The target is a bacterial repeat protein of the TIGR04042 family.

Target sequence: MPEVHFDLHWPDGSEMHCYSPSTVVRDYFHAGESYPLAEFLRLSHDALTLAGDRVEAKYGYRCSSADSQLLAIERRGRQFANQARARVTVTRIDPPVAVTTVAVTTKES

Starting nanobody, numbered sequentially along the chain: QLQLVESGGGLVQAGGSMRLSCAASRNLRFYGMGWHRQAPGKQRELVAKIRLRGTDYADSVKGRFTISRDNTKNTVYLQMNSLKVEDTAVYYCAATDYLDDEAYWGQGTQVTVSS

Here is the predicted structure of the unmutated complex.
Amino acid sequence: MPEVHFDLHWPDGSEMHCYSPSTVVRDYFHAGESYPLAEFLRLSHDALTLAGDRVEAKYGYRCSSADSQLLAIERRGRQFANQARARVTVTRIDPPVAVTTVAVTTKES
Amino acid sequence: QLQLVESGGGLVQAGGSMRLSCAASRNLRFYGMGWHRQAPGKQRELVAKIRLRGTDYADSVKGRFTISRDNTKNTVYLQMNSLKVEDTAVYYCAATDYLDDEAYWGQGTQVTVSS
Repeated sequence: MPEVHFDLHWPDGSEMHCYSPSTVVRDYFHAGESYPLAEFLRLSHDALTLAGDRVEAKYGYRCSSADSQLLAIERRGRQFANQARARVTVTRIDPPVAVTTVAVTTKES
Repeated sequence: QLQLVESGGGLVQAGGSMRLSCAASRNLRFYGMGWHRQAPGKQRELVAKIRLRGTDYADSVKGRFTISRDNTKNTVYLQMNSLKVEDTAVYYCAATDYLDDEAYWGQGTQVTVSS
């Protein structure tokens, strides 16, 4: 399974190192971007649920790491629920998407 | 295996419009979708990509082309308006598996824009 990591800064400046078994997180988040807390939680739920569902569809078993990561994000997010302007920053996504001007297509150029 | 079949290409006058379709052999829930094109003697280039949260376009087509998808029909579209001769190319539908970035390509459909 692919191993994708993404790092967060929570509204209080604390850091979380996150895991996804799927590259789909790159379609939900951009490195360096800040999100309103409610939107971040919704996107995280969608991305990690899709990642776990894809693993299950391909391999026939549920990925406990994706489910555990989502629970950790949701639990932490609840600690900020009373902050009207809380934002979460995705500081890094690794490995990053490789992009070149010649190989905009991923298969060839 | 995911199979992609493009349709809707052909000959069109400059300034005209055309819609390309890409039919997929299975549900597209787990795939990122896009359109690429390759003109004779040139490298294949990204035209448009539809993400789960939004869309991206090449600068050369912004405002003229629109990508969309219909998940109930397993189909992706490229609406091309205000066509120019430089839009002449073979257009390819592409899918990227969200799990591992494996890419799948259609066989392409020719779009020819005449002056």

All structures and binding outcomes here are predictions, with no affinity measurements behind them.

## Mutant 1: Phe30Leu

Phe30, in the binder's CDR1, rests against target Leu50, Asp53, Arg54 and Ala57. With leucine there, the mutant ranks far lower than its parent, the starting design. No reliable binding pose emerges. Leucine probably cannot cover this helical patch as a broad, flat ring does, and Phe30 stays.

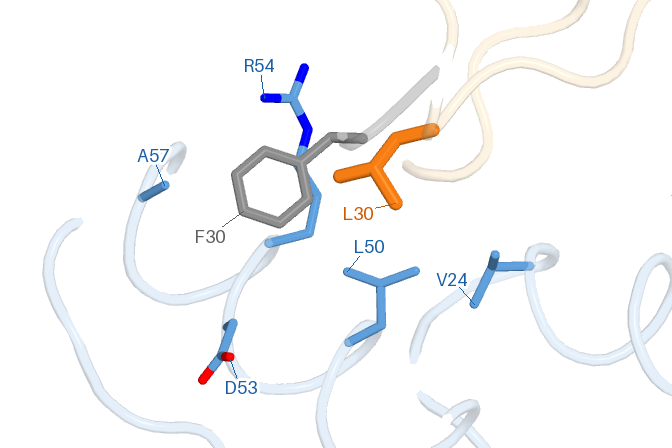
Phe30Leu, with the old side chain in gray, the new one in orange, and target Val24, Leu50, Asp53, Arg54 and Ala57 in blue. Each close-up shows one of several predicted models, with close polar atoms joined by dashes; some don't hold up in repeat predictions, and the text doesn't count them.

## Mutant 2: Leu99Phe

Leu99 in CDR3 touches target Pro2, Arg54, Lys58 and Tyr59. Phenylalanine is predicted to weaken binding, so the parent is kept. The mutant's placement is uncertain, but a rigid ring may fit poorly between the long target side chains.

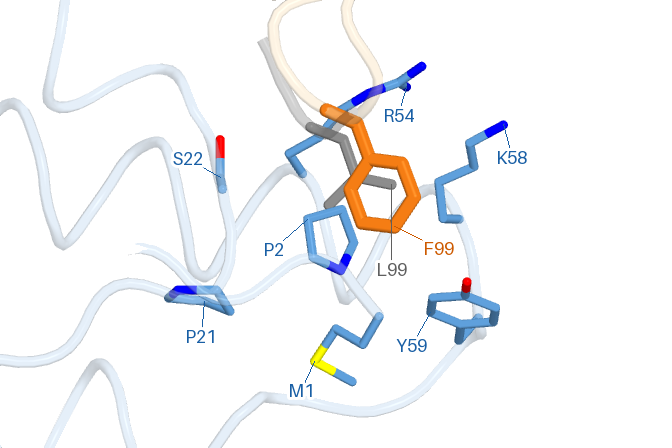
Leu99Phe among target residues including Pro2, Arg54, Lys58 and Tyr59.

## Mutant 3: Arg29Asn/Leu52Asp

Arg29 in CDR1 lies against target Leu50 and forms a salt bridge with Asp53, while Leu52 in CDR2 contacts target Tyr28. The modelled interface deteriorates sharply, and both changes are dropped. There is no trustworthy pose to inspect. Losing the salt bridge could be responsible, as could putting a carboxylate against an aromatic ring.

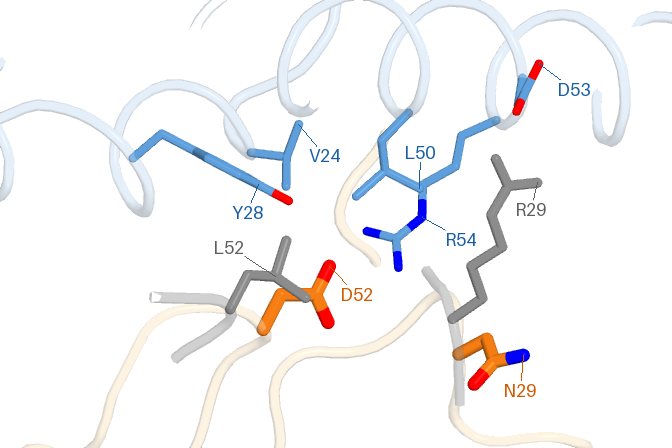
Arg29Asn/Leu52Asp with target Val24, Tyr28, Leu50, Asp53 and Arg54.

## Mutant 4: Ala103Tyr

The binder's Ala103, in CDR3, has no consistent contact with the target. Tyrosine ranks lower and is not kept. The complex cannot be modelled with confidence, and the contacts do not explain the loss.

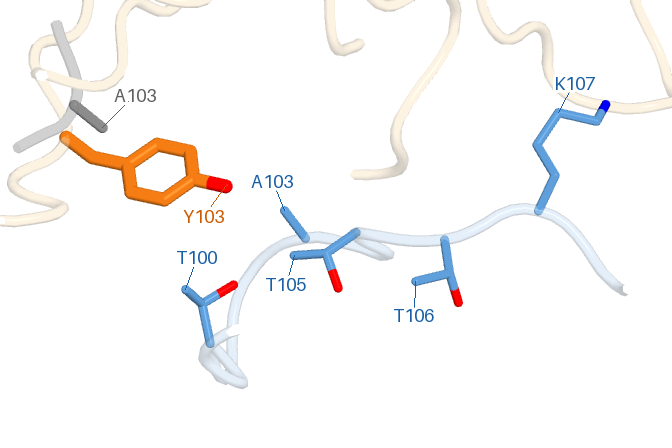
Binder change Ala103Tyr with the target's Thr100, Ala103, Thr105, Thr106 and Lys107.

## Mutant 5: Leu52Val/Ala103Leu

In the parent, Leu52 leans on target Tyr28, and binder Ala103 has no regular partner. The modelled interface improves, making this double mutant the new parent.

Val52 keeps the Tyr28 contact and also meets target Asp27, through both packing and a backbone hydrogen bond. Leu103 makes no lasting contact. The shorter valine may let CDR2 approach more closely, although neither change is tested alone.

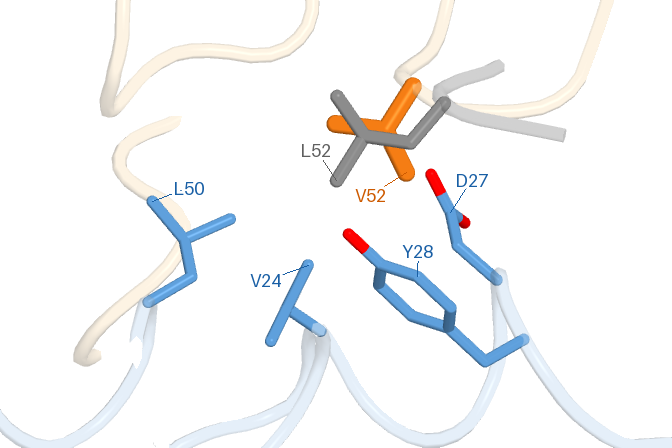
Leu52Val beside target Val24, Asp27, Tyr28 and Leu50.

## Mutant 6: Phe30Asp

This change puts a small acid in place of the ring covering target Leu50, Asp53, Arg54 and Ala57. It is expected to hurt badly, and the parent stands. No convincing pose is found. Like leucine, aspartate lacks the aromatic surface, and its charge may also repel target Asp53.

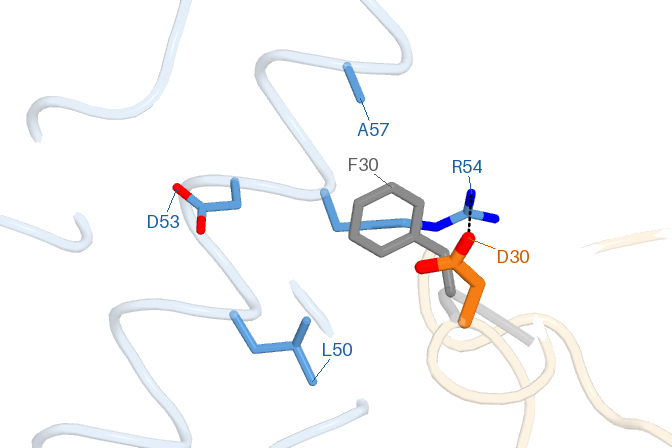
Phe30Asp with target Leu50, Asp53, Arg54 and Ala57.

## Mutant 7: Asp101Ser

Asp101 in CDR3 touches and hydrogen-bonds to target Thr23, and forms a salt bridge with Arg26. Serine leaves the ranking essentially unchanged and is not carried forward.

Ser101 only grazes target Pro2 and Thr23, while binder Leu99 gains contact with target Val55. The aspartate's polar bonds seem to bring little net benefit, perhaps because water competes well for them.

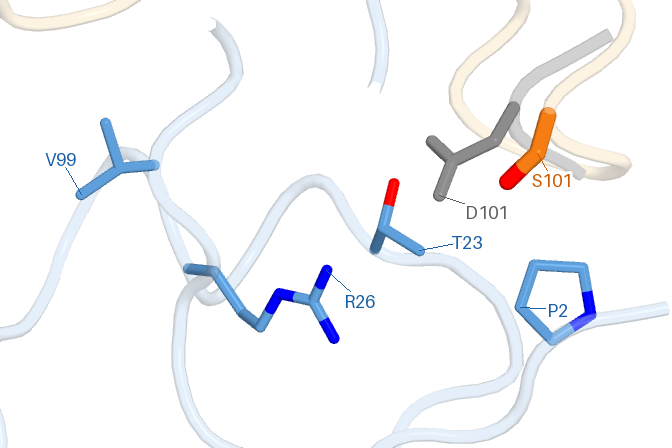
Asp101Ser with target Pro2, Thr23, Arg26 and Val99.

## Mutant 8: Asp101Gln

The same aspartate, still paired with target Thr23 and Arg26, now becomes glutamine. This is predicted to strengthen binding, and the mutant takes over as parent.

Gln101 packs against Thr23 and the pose shifts, bringing binder Val52 onto target Val24 and Leu50. Binder Arg53 also ends up near the like-charged target Arg42. Since serine removes the charge without a gain, the benefit probably involves glutamine's longer reach and the extra packing in the shifted pose.

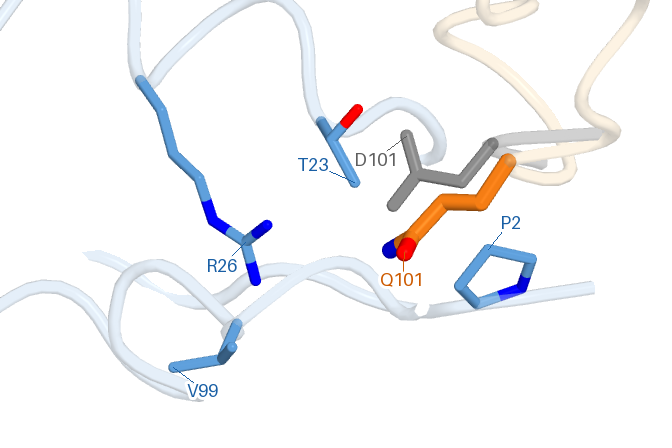
Asp101Gln with target Pro2, Thr23, Arg26 and Val99.

## Mutant 9: Val52Ile

Val52 now sits among target Val24, Asp27, Tyr28 and Leu50, with its backbone bonded to Asp27. Isoleucine ranks lower, so valine remains. Ile52 holds on to Asp27 and Tyr28 but loses Val24 and Leu50. One extra carbon may be enough to keep it from settling into this hydrophobic spot.

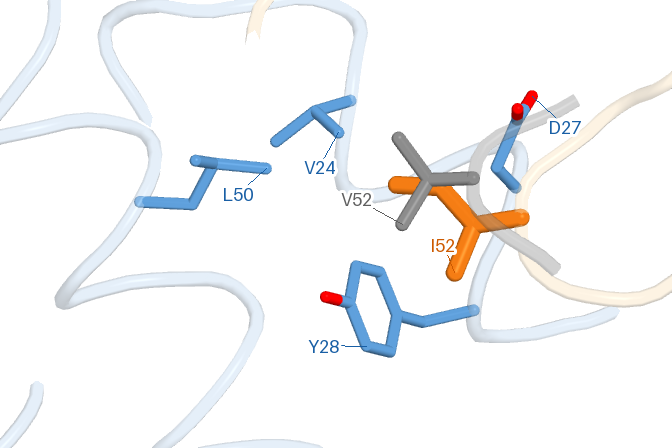
Val52Ile beside target Val24, Asp27, Tyr28 and Leu50.

## Mutant 10: Tyr98Phe

Tyr98 in CDR3 uses its backbone to hydrogen-bond with target Ser22 and Thr23. Its side chain lies against Val24 and Asp27 and hydrogen-bonds to the latter. Removing the hydroxyl is predicted to weaken binding greatly, and the change is discarded. The mutant has no dependable pose. Because the ring survives, the lost bond to Asp27 is the likeliest cause.

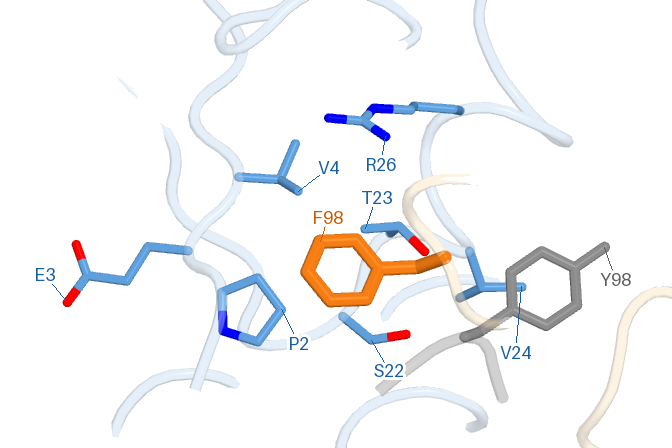
Tyr98Phe laid onto the parent's pose, with target residues including Ser22, Thr23, Val24 and Arg26.

## Mutant 11: Arg51Tyr

Arg51 in CDR2 contacts target Asp27 and forms a salt bridge with it. With tyrosine, the modelled interface deteriorates severely, so arginine stays. The binder can no longer be placed reliably, which suggests that a neutral ring cannot replace a positive charge beside this carboxylate.

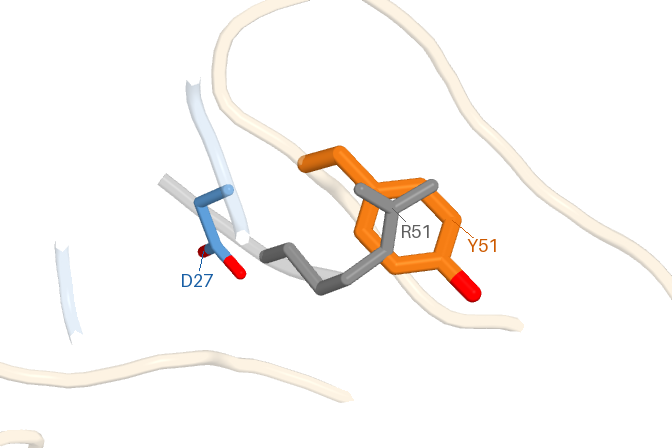
Arg51Tyr with target Asp27.

## Mutant 12: Thr96Tyr

Thr96 in CDR3 makes no persistent contact with the target. The tyrosine mutant ranks higher and becomes the parent.

Tyr96 itself only brushes target Thr23, but the pose shifts. Binder Tyr98 gains packing against Thr23, binder Arg53 is no longer close to target Arg42, and binder Leu99 gives up target Tyr59. The benefit may therefore be indirect, with the larger residue repositioning the loop and easing a charge repulsion.

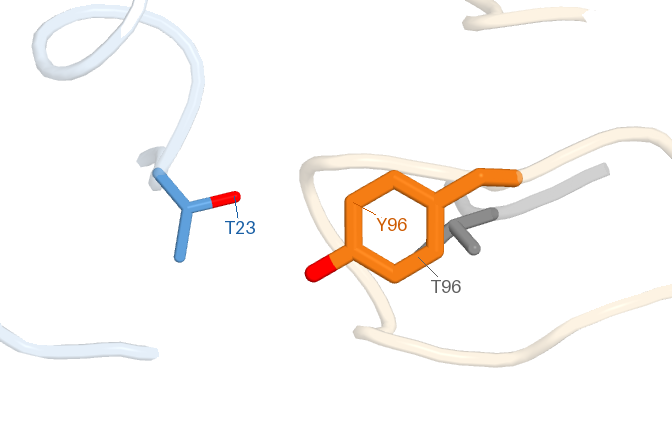
Thr96Tyr with target Thr23.

## Mutant 13: Phe30Glu/Leu99Met

Phe30 still covers target Leu50, Asp53, Arg54 and Ala57, while Leu99 now touches target Met1, Arg54, Val55 and Lys58. Together the changes are expected to hurt a great deal, and neither is kept. No clear pose results. Earlier losses at position 30 make glutamate the main suspect, but methionine's share is unknown.

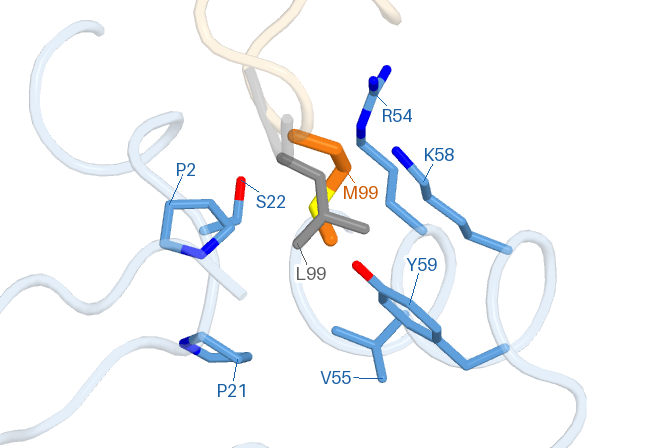
Leu99Met among target residues including Pro2, Arg54, Val55 and Lys58.

## Mutant 14: Arg53Leu/Asp100Glu

Arg53 in CDR2 lies against target Asp27 and Tyr28, with a backbone hydrogen bond to Asp27. Asp100 in CDR3 forms a salt bridge with target Lys58. This pair ranks far below the parent, which is retained.

The binder adopts a different pose. Leu53 still touches Asp27 and Tyr28 but lacks the hydrogen bond, and Glu100 leaves Lys58 for a glancing contact with target Arg78. Either lost interaction could matter.

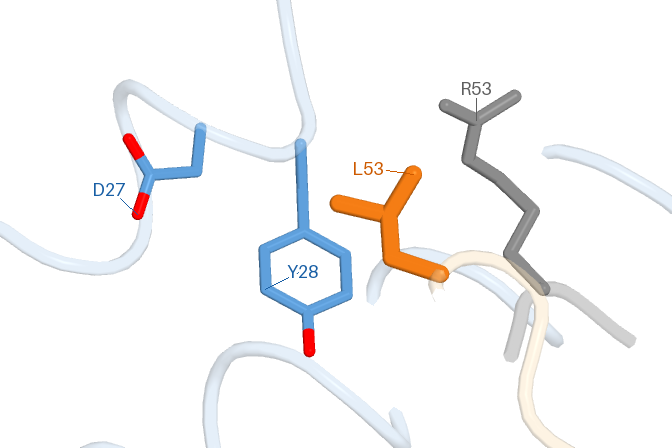
Arg53Leu with target Asp27 and Tyr28, with the parent laid onto the new pose.

## Mutant 15: Arg29Met

Arg29 packs against target Leu50 and pairs with Asp53. Methionine is predicted to weaken binding and is not adopted. The binder docks differently, with Met29 touching target Ala38 and making a backbone hydrogen bond to Arg42. Methionine offers length without charge, so the salt bridge probably helps hold CDR1 in place.

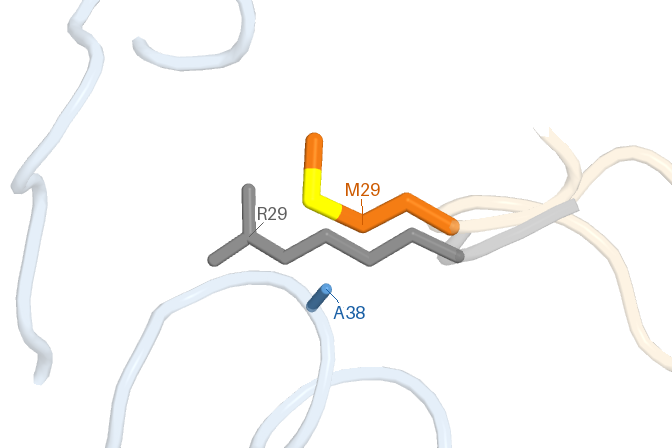
Arg29Met with target Ala38, with the parent laid onto the new pose.

## Mutant 16: Phe30Met/Tyr104Ser

Phe30 sits on target Leu50, Asp53, Arg54 and Ala57, whereas Tyr104 in CDR3 has no stable target contact. The modelled interface deteriorates steeply, leaving the parent in place. No credible pose is obtained. The result fits a need for the ring at position 30, though losing Tyr104 might also disturb CDR3.

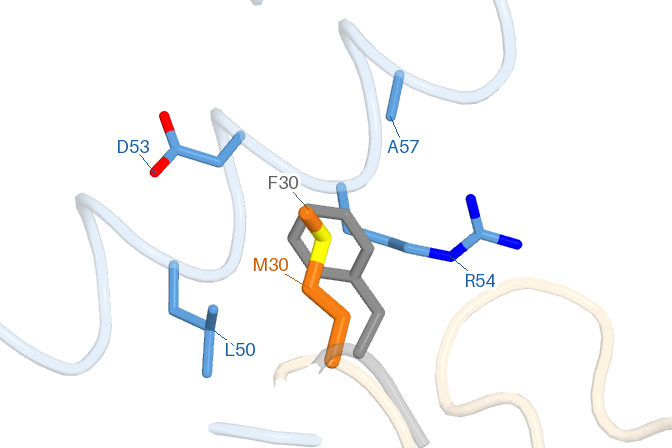
Phe30Met with target Leu50, Asp53, Arg54 and Ala57.

## The best design and what the predictions favor

Mutant 12 is the best overall. It carries Leu52Val/Thr96Tyr/Asp101Gln/Ala103Leu and ranks far higher than the start, with an interface predicted at moderate confidence.

Final sequence: QLQLVESGGGLVQAGGSMRLSCAASRNLRFYGMGWHRQAPGKQRELVAKIRVRGTDYADSVKGRFTISRDNTKNTVYLQMNSLKVEDTAVYYCAAYDYLDQELYWGQGTQVTVSS

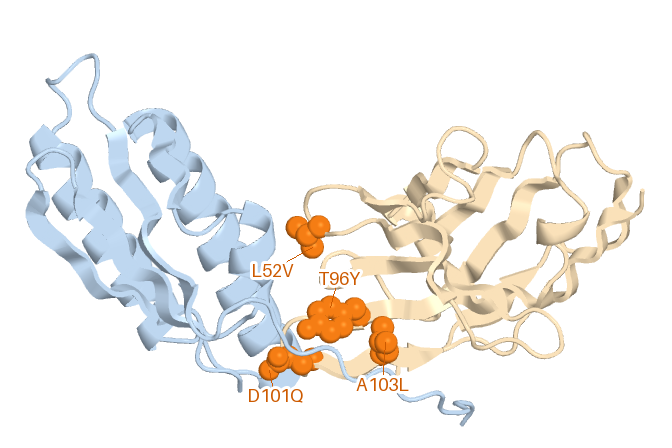
The whole final complex, with the target in pale blue, the binder in pale orange and side chains that differ from the start as orange spheres.

The predictions favor a binder that grips two helical patches. Around target Thr23, Val24, Asp27 and Tyr28, they prefer a hydroxyl-bearing Tyr98, a positive Arg51 and a compact Val52. Asp27 is the hub, engaging all three as well as the backbone of binder Arg53. Beside Thr23, glutamine at binder position 101 and tyrosine at 96 are favored, possibly through their effect on the pose.

Along target Leu50 to Lys58, the predictions favor a positive Arg29, an aromatic Phe30 and an aliphatic Leu99. Binder Asp97 and Asp100 complement target Arg54 and Lys58, though neither is tested alone.

They argue against removing the ring at binder position 30, the hydroxyl at 98 or the charge at 29 or 51. They also disfavor isoleucine at 52, phenylalanine at 99 and tyrosine at 103.